# A nanobody against Prochlorococcus purine nucleoside phosphorylase

A tyrosine stands almost at the very beginning of the target chain, on a loop, with a broad ring that can pack against other residues and a hydroxyl that can hydrogen bond. The target is purine nucleoside phosphorylase from Prochlorococcus, possibly just one domain of it, and the binder is a nanobody.

Target sequence: MYFSKDEIYIQNKKFEYYSSPILSQNNFKHAYFTKSCSEKFLPLLGNHFKENSINCVSNQIHSNVIVFGSHSHKGTKTDADGLFGNKCSQNLWVYTADCMPIFFADKRTRNVAILHCGRKGLEKKIIKNLVKIFDTFGTSRDDLLVAIGPAISKEHYLVDKMTLKEFYRKAENKNITFRLTKPKKDFCFRYSNNFREQKLNQLDLKRSAYRQLLNENIAHTNIDISNLCTYKFNNEFYSWRRSKTISRQWNLICS

Starting nanobody: QVQLQESGGGLVQPGGSLRLSCAASGRTFSIISMSWFRQAPGKEREFVAVAHDVINSDFYADSVQGRFTVSRDDAKNTVYLQMNSLKPEDTAVYYCAILIVDRSGNRPYYWGQGTQVTVSA

Predicted starting complex, target first:
Amino acid sequence: MYFSKDEIYIQNKKFEYYSSPILSQNNFKHAYFTKSCSEKFLPLLGNHFKENSINCVSNQIHSNVIVFGSHSHKGTKTDADGLFGNKCSQNLWVYTADCMPIFFADKRTRNVAILHCGRKGLEKKIIKNLVKIFDTFGTSRDDLLVAIGPAISKEHYLVDKMTLKEFYRKAENKNITFRLTKPKKDFCFRYSNNFREQKLNQLDLKRSAYRQLLNENIAHTNIDISNLCTYKFNNEFYSWRRSKTISRQWNLICS
Amino acid sequence: QVQLQESGGGLVQPGGSLRLSCAASGRTFSIISMSWFRQAPGKEREFVAVAHDVINSDFYADSVQGRFTVSRDDAKNTVYLQMNSLKPEDTAVYYCAILIVDRSGNRPYYWGQGTQVTVSA
Repeated sequence: MYFSKDEIYIQNKKFEYYSSPILSQNNFKHAYFTKSCSEKFLPLLGNHFKENSINCVSNQIHSNVIVFGSHSHKGTKTDADGLFGNKCSQNLWVYTADCMPIFFADKRTRNVAILHCGRKGLEKKIIKNLVKIFDTFGTSRDDLLVAIGPAISKEHYLVDKMTLKEFYRKAENKNITFRLTKPKKDFCFRYSNNFREQKLNQLDLKRSAYRQLLNENIAHTNIDISNLCTYKFNNEFYSWRRSKTISRQWNLICS
Repeated sequence: QVQLQESGGGLVQPGGSLRLSCAASGRTFSIISMSWFRQAPGKEREFVAVAHDVINSDFYADSVQGRFTVSRDDAKNTVYLQMNSLKPEDTAVYYCAILIVDRSGNRPYYWGQGTQVTVSA
């Protein structure tokens, strides 16, 4: 795995996080925190990464809505699933449990943005909406860097047939008649609705996000993708699909 | 240090096919992607196709979609480009490229020397 894992100790507490090589190489301060970070630590960790910064957070509703960081912070949260930072000293946070935390950075203007992006966000084209905002700030596609953090992998994200058809239609502009027979060598094949759904109806969030990014003319060399599965790595990440938990990991990029 | 060896270029008539291959050799590294680019005379180098390590799917430039197929053999660290229904506008030097992550977390990009593909009657 090529995302770096690091740790920091503050006030006798350890915080572990992952970082993207492309964002680090271009000097963007960011972190995909593990379970070690809960919401009460955002001021502490935000200050550690960028002193004297405002912590921008939103009320996430699985939408395609993006707001400026200055319009959404503690005490004044706005309904949104993306934050755009166009001023210095903004810490942009999203919280996840299986959905993708996606960081965007313009290496020339230094503007940054963050998305909470799951199935519905992909269907509603939150990525395209964000790229349009970068366009209004004069961002060149060659300068736009993207990192997709830990999220649920396809092997653990099983959906019913209708959900899968609707997703491909909306997110990838494809109509699918799905009559796939799963090869037996992949699974123990059984008469079980759960087992049959696992073999037939995997939804690959990271793949679909990558396709949408390429369709927006973002160079494939500018895209980092974590291979970490929030479902599989229970010791490091919360997963809603695994346990229906209300707990979340937190993800940060600094302006 | 990674070295790339391309092969399979040549002269072909319109409507014909060619298969390019590119073998990567060198020290151990984590591969992000293996890809093909091309550069026609007097033009900038452009993306053709990519096989990404994390995503088990291939992606193509619009100009080659449906005609070109990229594939990789991970055991040999080799990427292939099957080019069908070739057109004169596909004439270019075709470059293999590999994007890796080294131990320091840097993302070096290695290019092959290129192989000429000429589509002419």

Every structure and outcome here is a computer's prediction, with nothing measured at the bench. Residues are numbered straight along each chain, without an antibody numbering scheme. Each variant carries one mutation and is compared with the incumbent, the best design up to that point. We begin with a nanobody that has no reliable predicted placement on the target.

## The base of CDR3 and the start of CDR2

What is your opinion: does changing tyrosine 109 to isoleucine, in the binder's CDR3, push affinity up or down?

Result: Predicted affinity goes up, by a lot. The nanobody now settles into a definite position, with Ile109 resting against the target's loop residue Thr221. A compact, branched hydrocarbon may fit beside the threonine better than a long aromatic ring, although there is no trustworthy earlier structure to compare. We keep the mutation, and this variant becomes the incumbent.

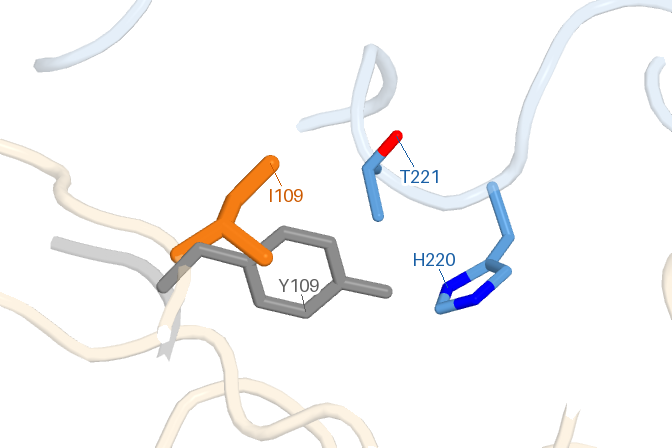
Tyrosine 109 to isoleucine near target His220 and Thr221, with the old side chain in gray, the new one in orange and target residues in blue. These views use one predicted model apiece and draw its polar contacts as dashes; the text counts only contacts that most of the models share.

True or false: with leucine 99 to alanine, also in CDR3, the nanobody binds less well than the incumbent?

Result: True, it is predicted to bind far less well. Leu99 only grazes the target's Thr221, yet with alanine the complex can no longer be placed with confidence. So light a contact hardly explains the loss. Perhaps the leucine's bulk supports the shape of CDR3. Leucine stays.

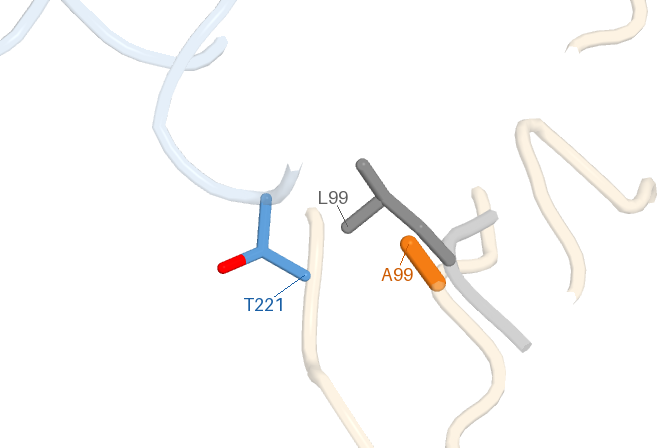
Leucine 99 to alanine, shown with target Thr221.

Would we regret ordering valine 50 to lysine, in CDR2?

Result: Probably, as the modelled binding gets much worse. Val50 lies against the ring of the target's His220, and the lysine variant has no dependable position. A long, charged side chain is presumably hard to accommodate where a short, greasy one meets that ring. We keep valine.

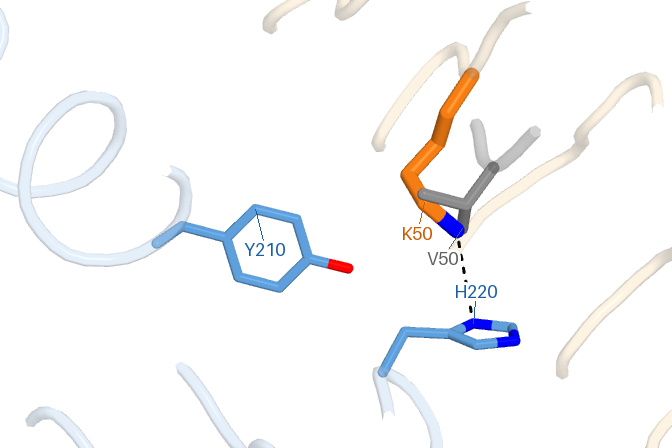
Valine 50 to lysine, shown with target Tyr210 and His220.

Could leucine 99 to lysine weaken the interaction?

Result: Yes, the prediction is a severe weakening. Leucine's faint touch on the target's Thr221 again gives way to an uncertain complex. Lysine has plenty of length, so size alone seems insufficient. Taken with alanine, this suggests that the position needs branched, nonpolar bulk. The incumbent stands.

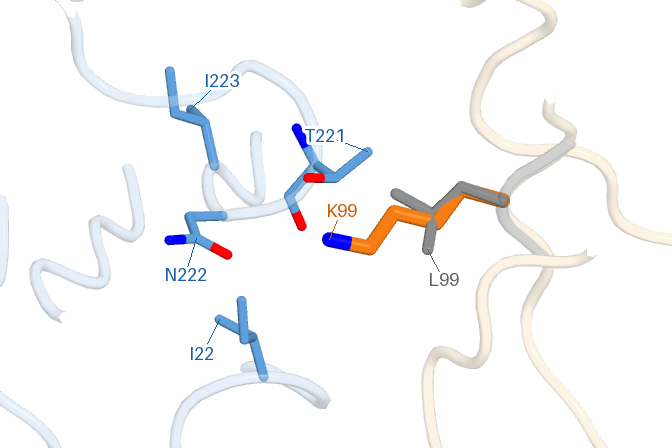
Leucine 99 to lysine, with the variant laid onto the earlier design's pose beside target Ile22, Thr221, Asn222 and Ile223.

## CDR1 and the middle of CDR3

What does serine 30 to arginine, in CDR1, do to binding?

Result: It greatly enhances predicted binding. Ser30 makes no lasting contact with the target, whereas Arg30 reaches the target's Tyr2, the tyrosine we began with. Arginine's long chain and flat, charged tip are well suited to lying along an aromatic ring, which plausibly accounts for the gain. The new incumbent carries Arg30 together with Ile109.

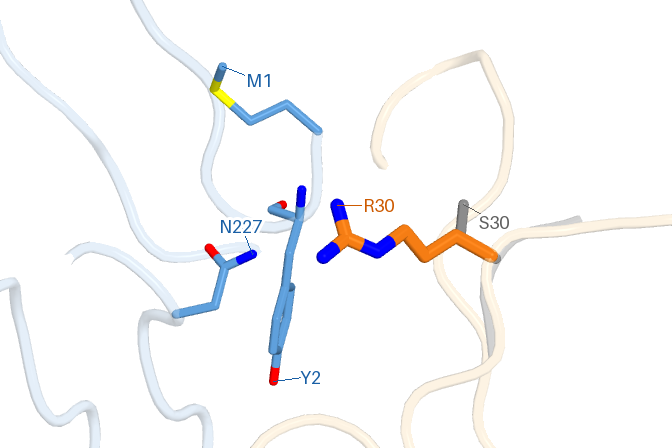
Serine 30 to arginine, shown with target Met1, Tyr2 and Asn227.

Which way would you expect serine 35 to alanine, at the end of CDR1, to move affinity?

Result: Down, and steeply, in the prediction. Ser35 hydrogen bonds to the target's His220, and with alanine the binder's placement becomes unreliable. The two side chains differ only by a hydroxyl, so that bond probably helps fix the nanobody in position. Serine is retained.

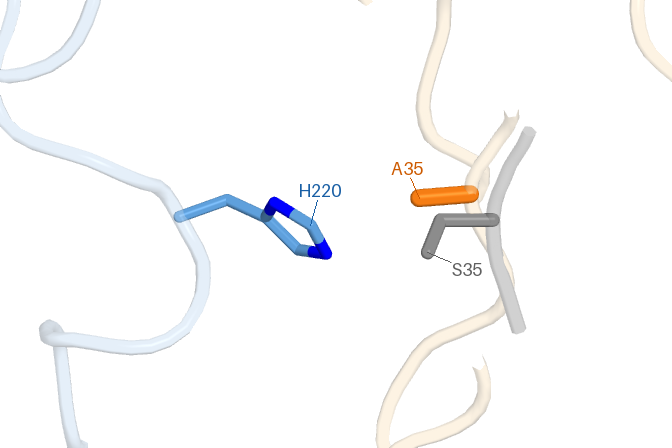
Serine 35 to alanine, shown with target His220.

True or false: arginine 107 to alanine, in CDR3, leaves the nanobody a poorer binder than the incumbent?

Result: True, a far poorer one by computation. Arg107 packs against the target's Pro21, Ile22 and Asp224, forms a salt bridge with that aspartate, and hydrogen bonds to the backbone of Thr221 and Ile223. Alanine can offer neither the charge nor the side-chain hydrogen bonds, and no convincing complex emerges. The arginine appears to be an anchor, though this mutation cannot tell us which of its interactions matters most. It stays.

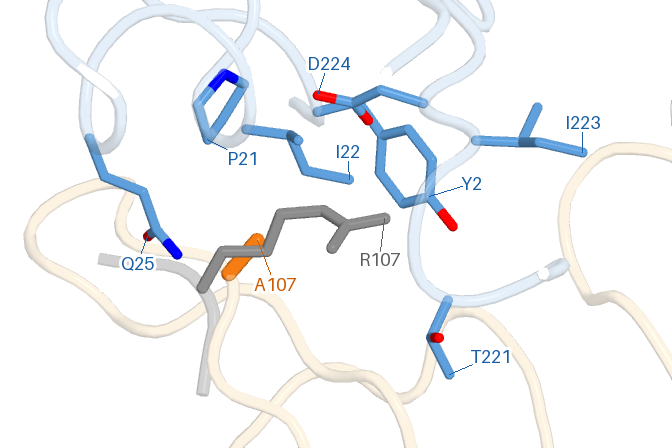
Arginine 107 to alanine, shown with target residues including Pro21, Ile22, Thr221, Ile223 and Asp224.

## The CDR2 loop

Is serine 57 to glutamine, in CDR2, an order we would regret?

Result: Very likely, since predicted binding falls sharply. Ser57 only brushes the target's helical Arg207, while Gln57 both packs on it and hydrogen bonds to it. The binder's His52 also gains contact with the target's Ile225, and its Ile55 with Lys206, but its Val54 comes away from Tyr2.

These contacts do not readily explain so large a loss. The longer side chain may shift the loop at the expense of the Tyr2 packing. An added hydrogen bond is no guarantee of a better design, and we keep serine.

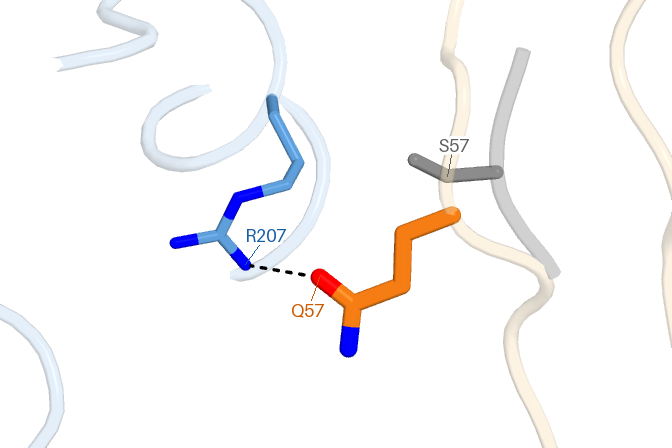
Serine 57 to glutamine, shown with target Arg207.

Might isoleucine 55 to threonine, in the same loop, weaken the interaction?

Result: Yes, it is expected to weaken it greatly. Ile55 lies against the target's Arg207, Tyr210 and Ile225. The smaller, more polar threonine keeps Arg207 and Tyr210 but loses Ile225.

The effects spread. The binder's Phe37, Val54 and Phe59 lose their packing on the target's His220, Tyr2 and Arg207, respectively. In exchange, binder His52 meets Ile225, Ser57 packs on Arg207, and the backbone of Asp58 hydrogen bonds to Arg211. Isoleucine seems to fill a nonpolar space between helix and strand, helping to seat the surrounding residues, and it remains in place.

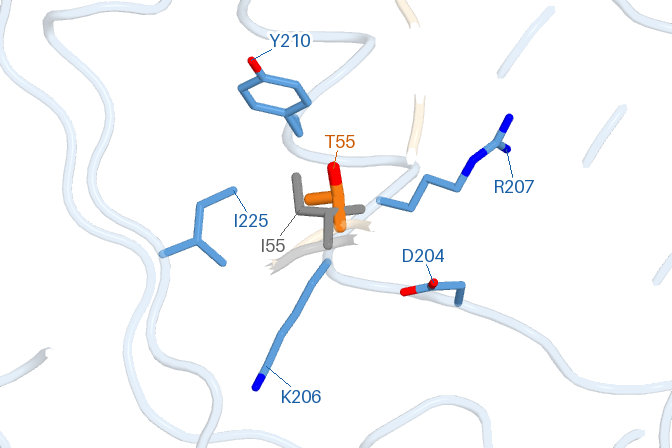
Isoleucine 55 to threonine, shown with target Asp204, Lys206, Arg207, Tyr210 and Ile225.

## Positions 30 and 105

How would you describe the effect of arginine 30 to alanine on binding?

Result: It badly impairs the modelled binding. Arg30's packing on the target's Tyr2 disappears, and alanine finds no steady partner. Serine and alanine both fall short here, which supports the inference that this position needs reach. Arginine is kept.

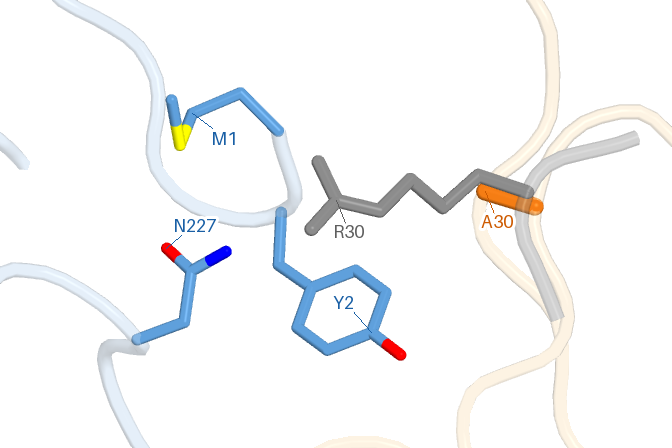
Arginine 30 to alanine, shown with target Met1, Tyr2 and Asn227.

Up or down: where does glycine 105 to tyrosine, in CDR3, take affinity?

Result: Up, with a clear predicted gain. Glycine has no side chain and scarcely meets the target's Pro21. Tyr105 packs on that proline and spreads over Tyr2, Phe3 and Ser4 at the target's N-terminus. Elsewhere, the binder's Ser57 now packs on Arg207. The ring probably helps by covering surface that glycine leaves bare. Tyr105 joins Arg30 and Ile109 in the incumbent.

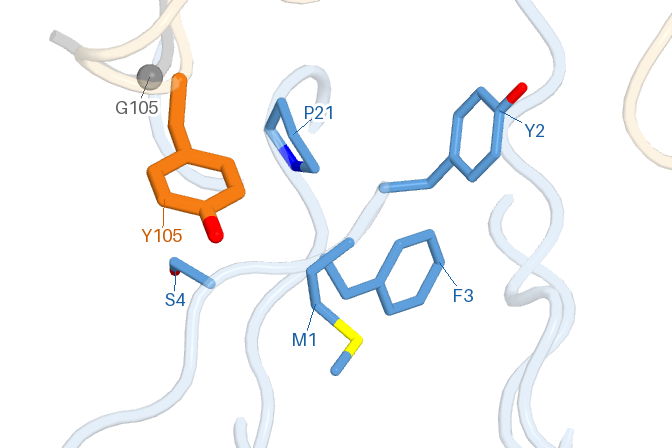
Glycine 105 to tyrosine, shown with target Met1, Tyr2, Phe3, Ser4 and Pro21.

True or false: after tyrosine 105 to phenylalanine, the nanobody no longer matches the incumbent?

Result: False, it is predicted to bind about as well. Phenylalanine covers the same target residues, Tyr2, Phe3, Ser4 and Pro21. Removing the hydroxyl makes little difference, so the ring appears to do the work. With nothing gained, we stay with tyrosine.

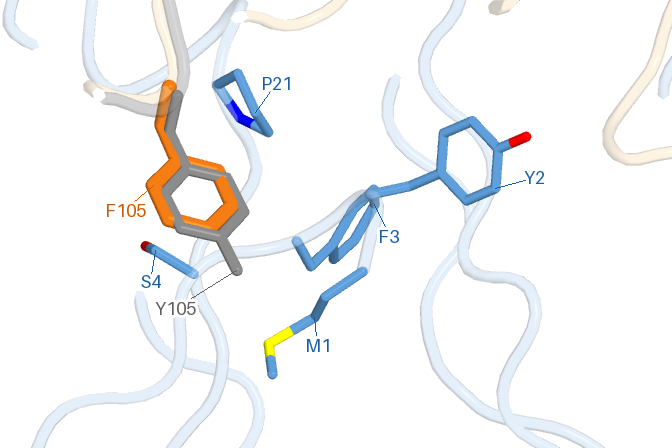
Tyrosine 105 to phenylalanine, shown with target Met1, Tyr2, Phe3, Ser4 and Pro21.

Would ordering tyrosine 105 to asparagine be cause for regret?

Result: Probably, because computed binding gets worse. Asn105 trades the ring's broad packing for a hydrogen bond to the target's Ser4, and the backbone of the binder's Arg107 gains one to the target's Gln25. These polar contacts apparently fail to repay the lost coverage. Glycine, asparagine and phenylalanine together point to an aromatic preference, and tyrosine stays.

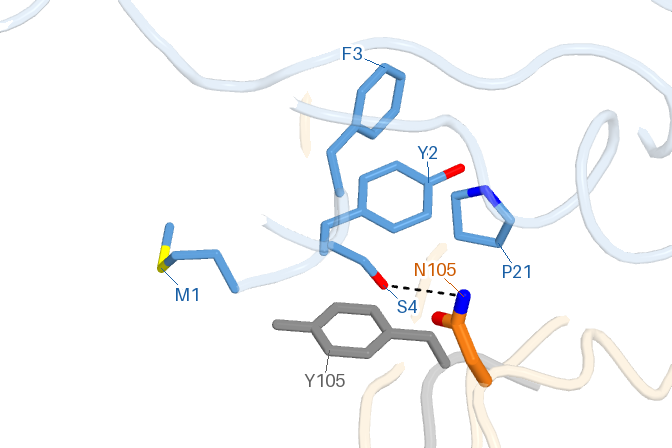
Tyrosine 105 to asparagine, shown with target Met1, Tyr2, Phe3, Ser4 and Pro21.

## The CDR3 stem and the CDR2 tip

With Arg30 and Tyr105 now present, could leucine 99 to alanine weaken the interaction?

Result: Yes, and the predicted loss is again large. This time the complex keeps a definite arrangement, but Ala99 lacks even leucine's light contact with the target's Thr221, and the binder's Arg30 loses its packing on the target's Met1. That change in another loop fits a supporting role for Leu99, without proving it. We keep the leucine.

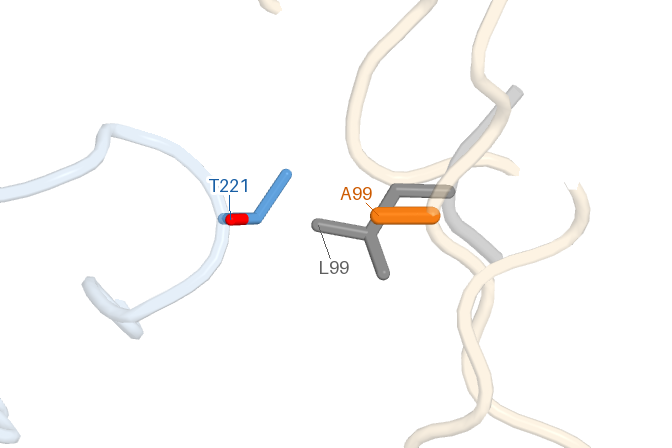
Leucine 99 to alanine in the design carrying Arg30 and Tyr105, shown with target Thr221.

What does isoleucine 100 to threonine, next door in CDR3, do to binding?

Result: It leaves predicted binding essentially unchanged. Neither side chain makes steady contact with the target. The same swap is costly at binder position 55, where isoleucine packs into the interface, so its price evidently depends on the surroundings. The incumbent keeps Ile100.

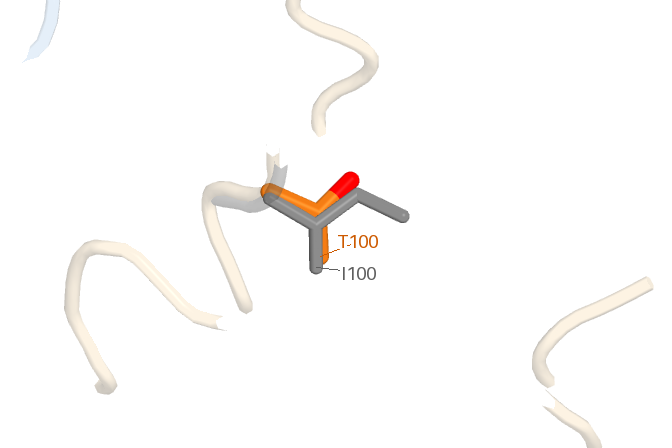
Isoleucine 100 to threonine, with no target residue close enough to be drawn.

Would you say that valine 54 to isoleucine, in CDR2, raises or lowers affinity?

Result: Neither, it seems from the prediction. Both side chains rest on the target's Tyr2, Ile225 and Asn227. There appears to be room for an extra carbon, but it reaches no new partner. Valine stays.

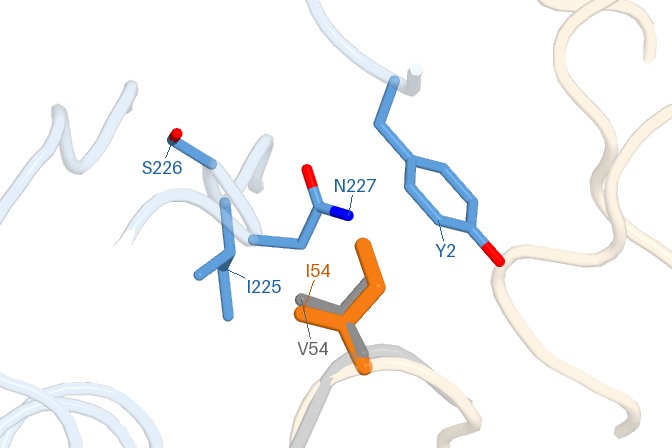
Valine 54 to isoleucine, shown with target Tyr2, Ile225, Ser226 and Asn227.

## What the target wants

The best design carries three mutations: serine 30 to arginine, glycine 105 to tyrosine and tyrosine 109 to isoleucine. It is predicted to bind far better than the starting nanobody, and its interface is modelled with confidence.

Final nanobody: QVQLQESGGGLVQPGGSLRLSCAASGRTFRIISMSWFRQAPGKEREFVAVAHDVINSDFYADSVQGRFTVSRDDAKNTVYLQMNSLKPEDTAVYYCAILIVDRSYNRPIYWGQGTQVTVSA

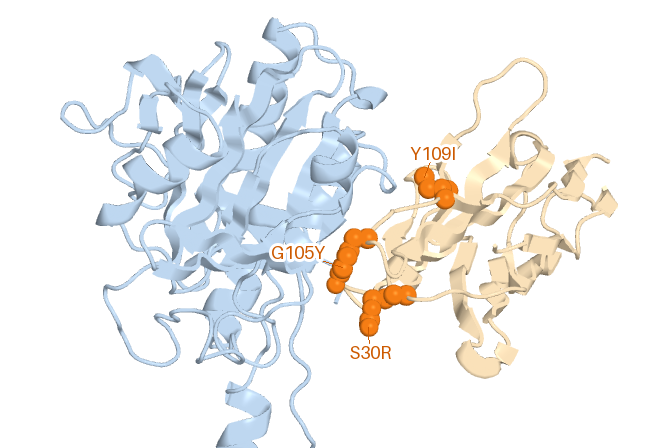
The whole final complex, with the target in pale blue, the binder in pale orange and the side chains that differ from the start as orange spheres.

At the target's N-terminus, the predictions favor generous packing around Tyr2. The binder needs a long side chain such as arginine at 30, and an aromatic ring at 105 that also reaches Pro21, with tyrosine and phenylalanine serving about equally. Valine or isoleucine suits position 54, and the binder's Ile31, Ile32 and Val101, though untested, also contact Tyr2.

Along the target's stretch from His220 to Asp224, they favor precise pairing. His220 takes a hydrogen bond from the binder's Ser35 amid nonpolar packing from Val50 and the framework residues Phe37 and Phe47. Arg107 supplies a positive charge for the target's Asp224 and hydrogen bonds for the nearby backbone. Beside the target's Thr221, branched hydrocarbons are preferred: isoleucine at binder position 109 and leucine at 99.

On the helix bearing the target's Arg207 and Tyr210, the predictions favor isoleucine at binder position 55, bridging to Ile225, and a small serine at 57, with the untested His52 and Phe59 packing alongside. They argue against lysine at 50 or 99, against trimming 30, 35, 99 or 107 to alanine, and against giving up nonpolar packing for extra hydrogen bonds, as happens with threonine at 55, glutamine at 57 and asparagine at 105.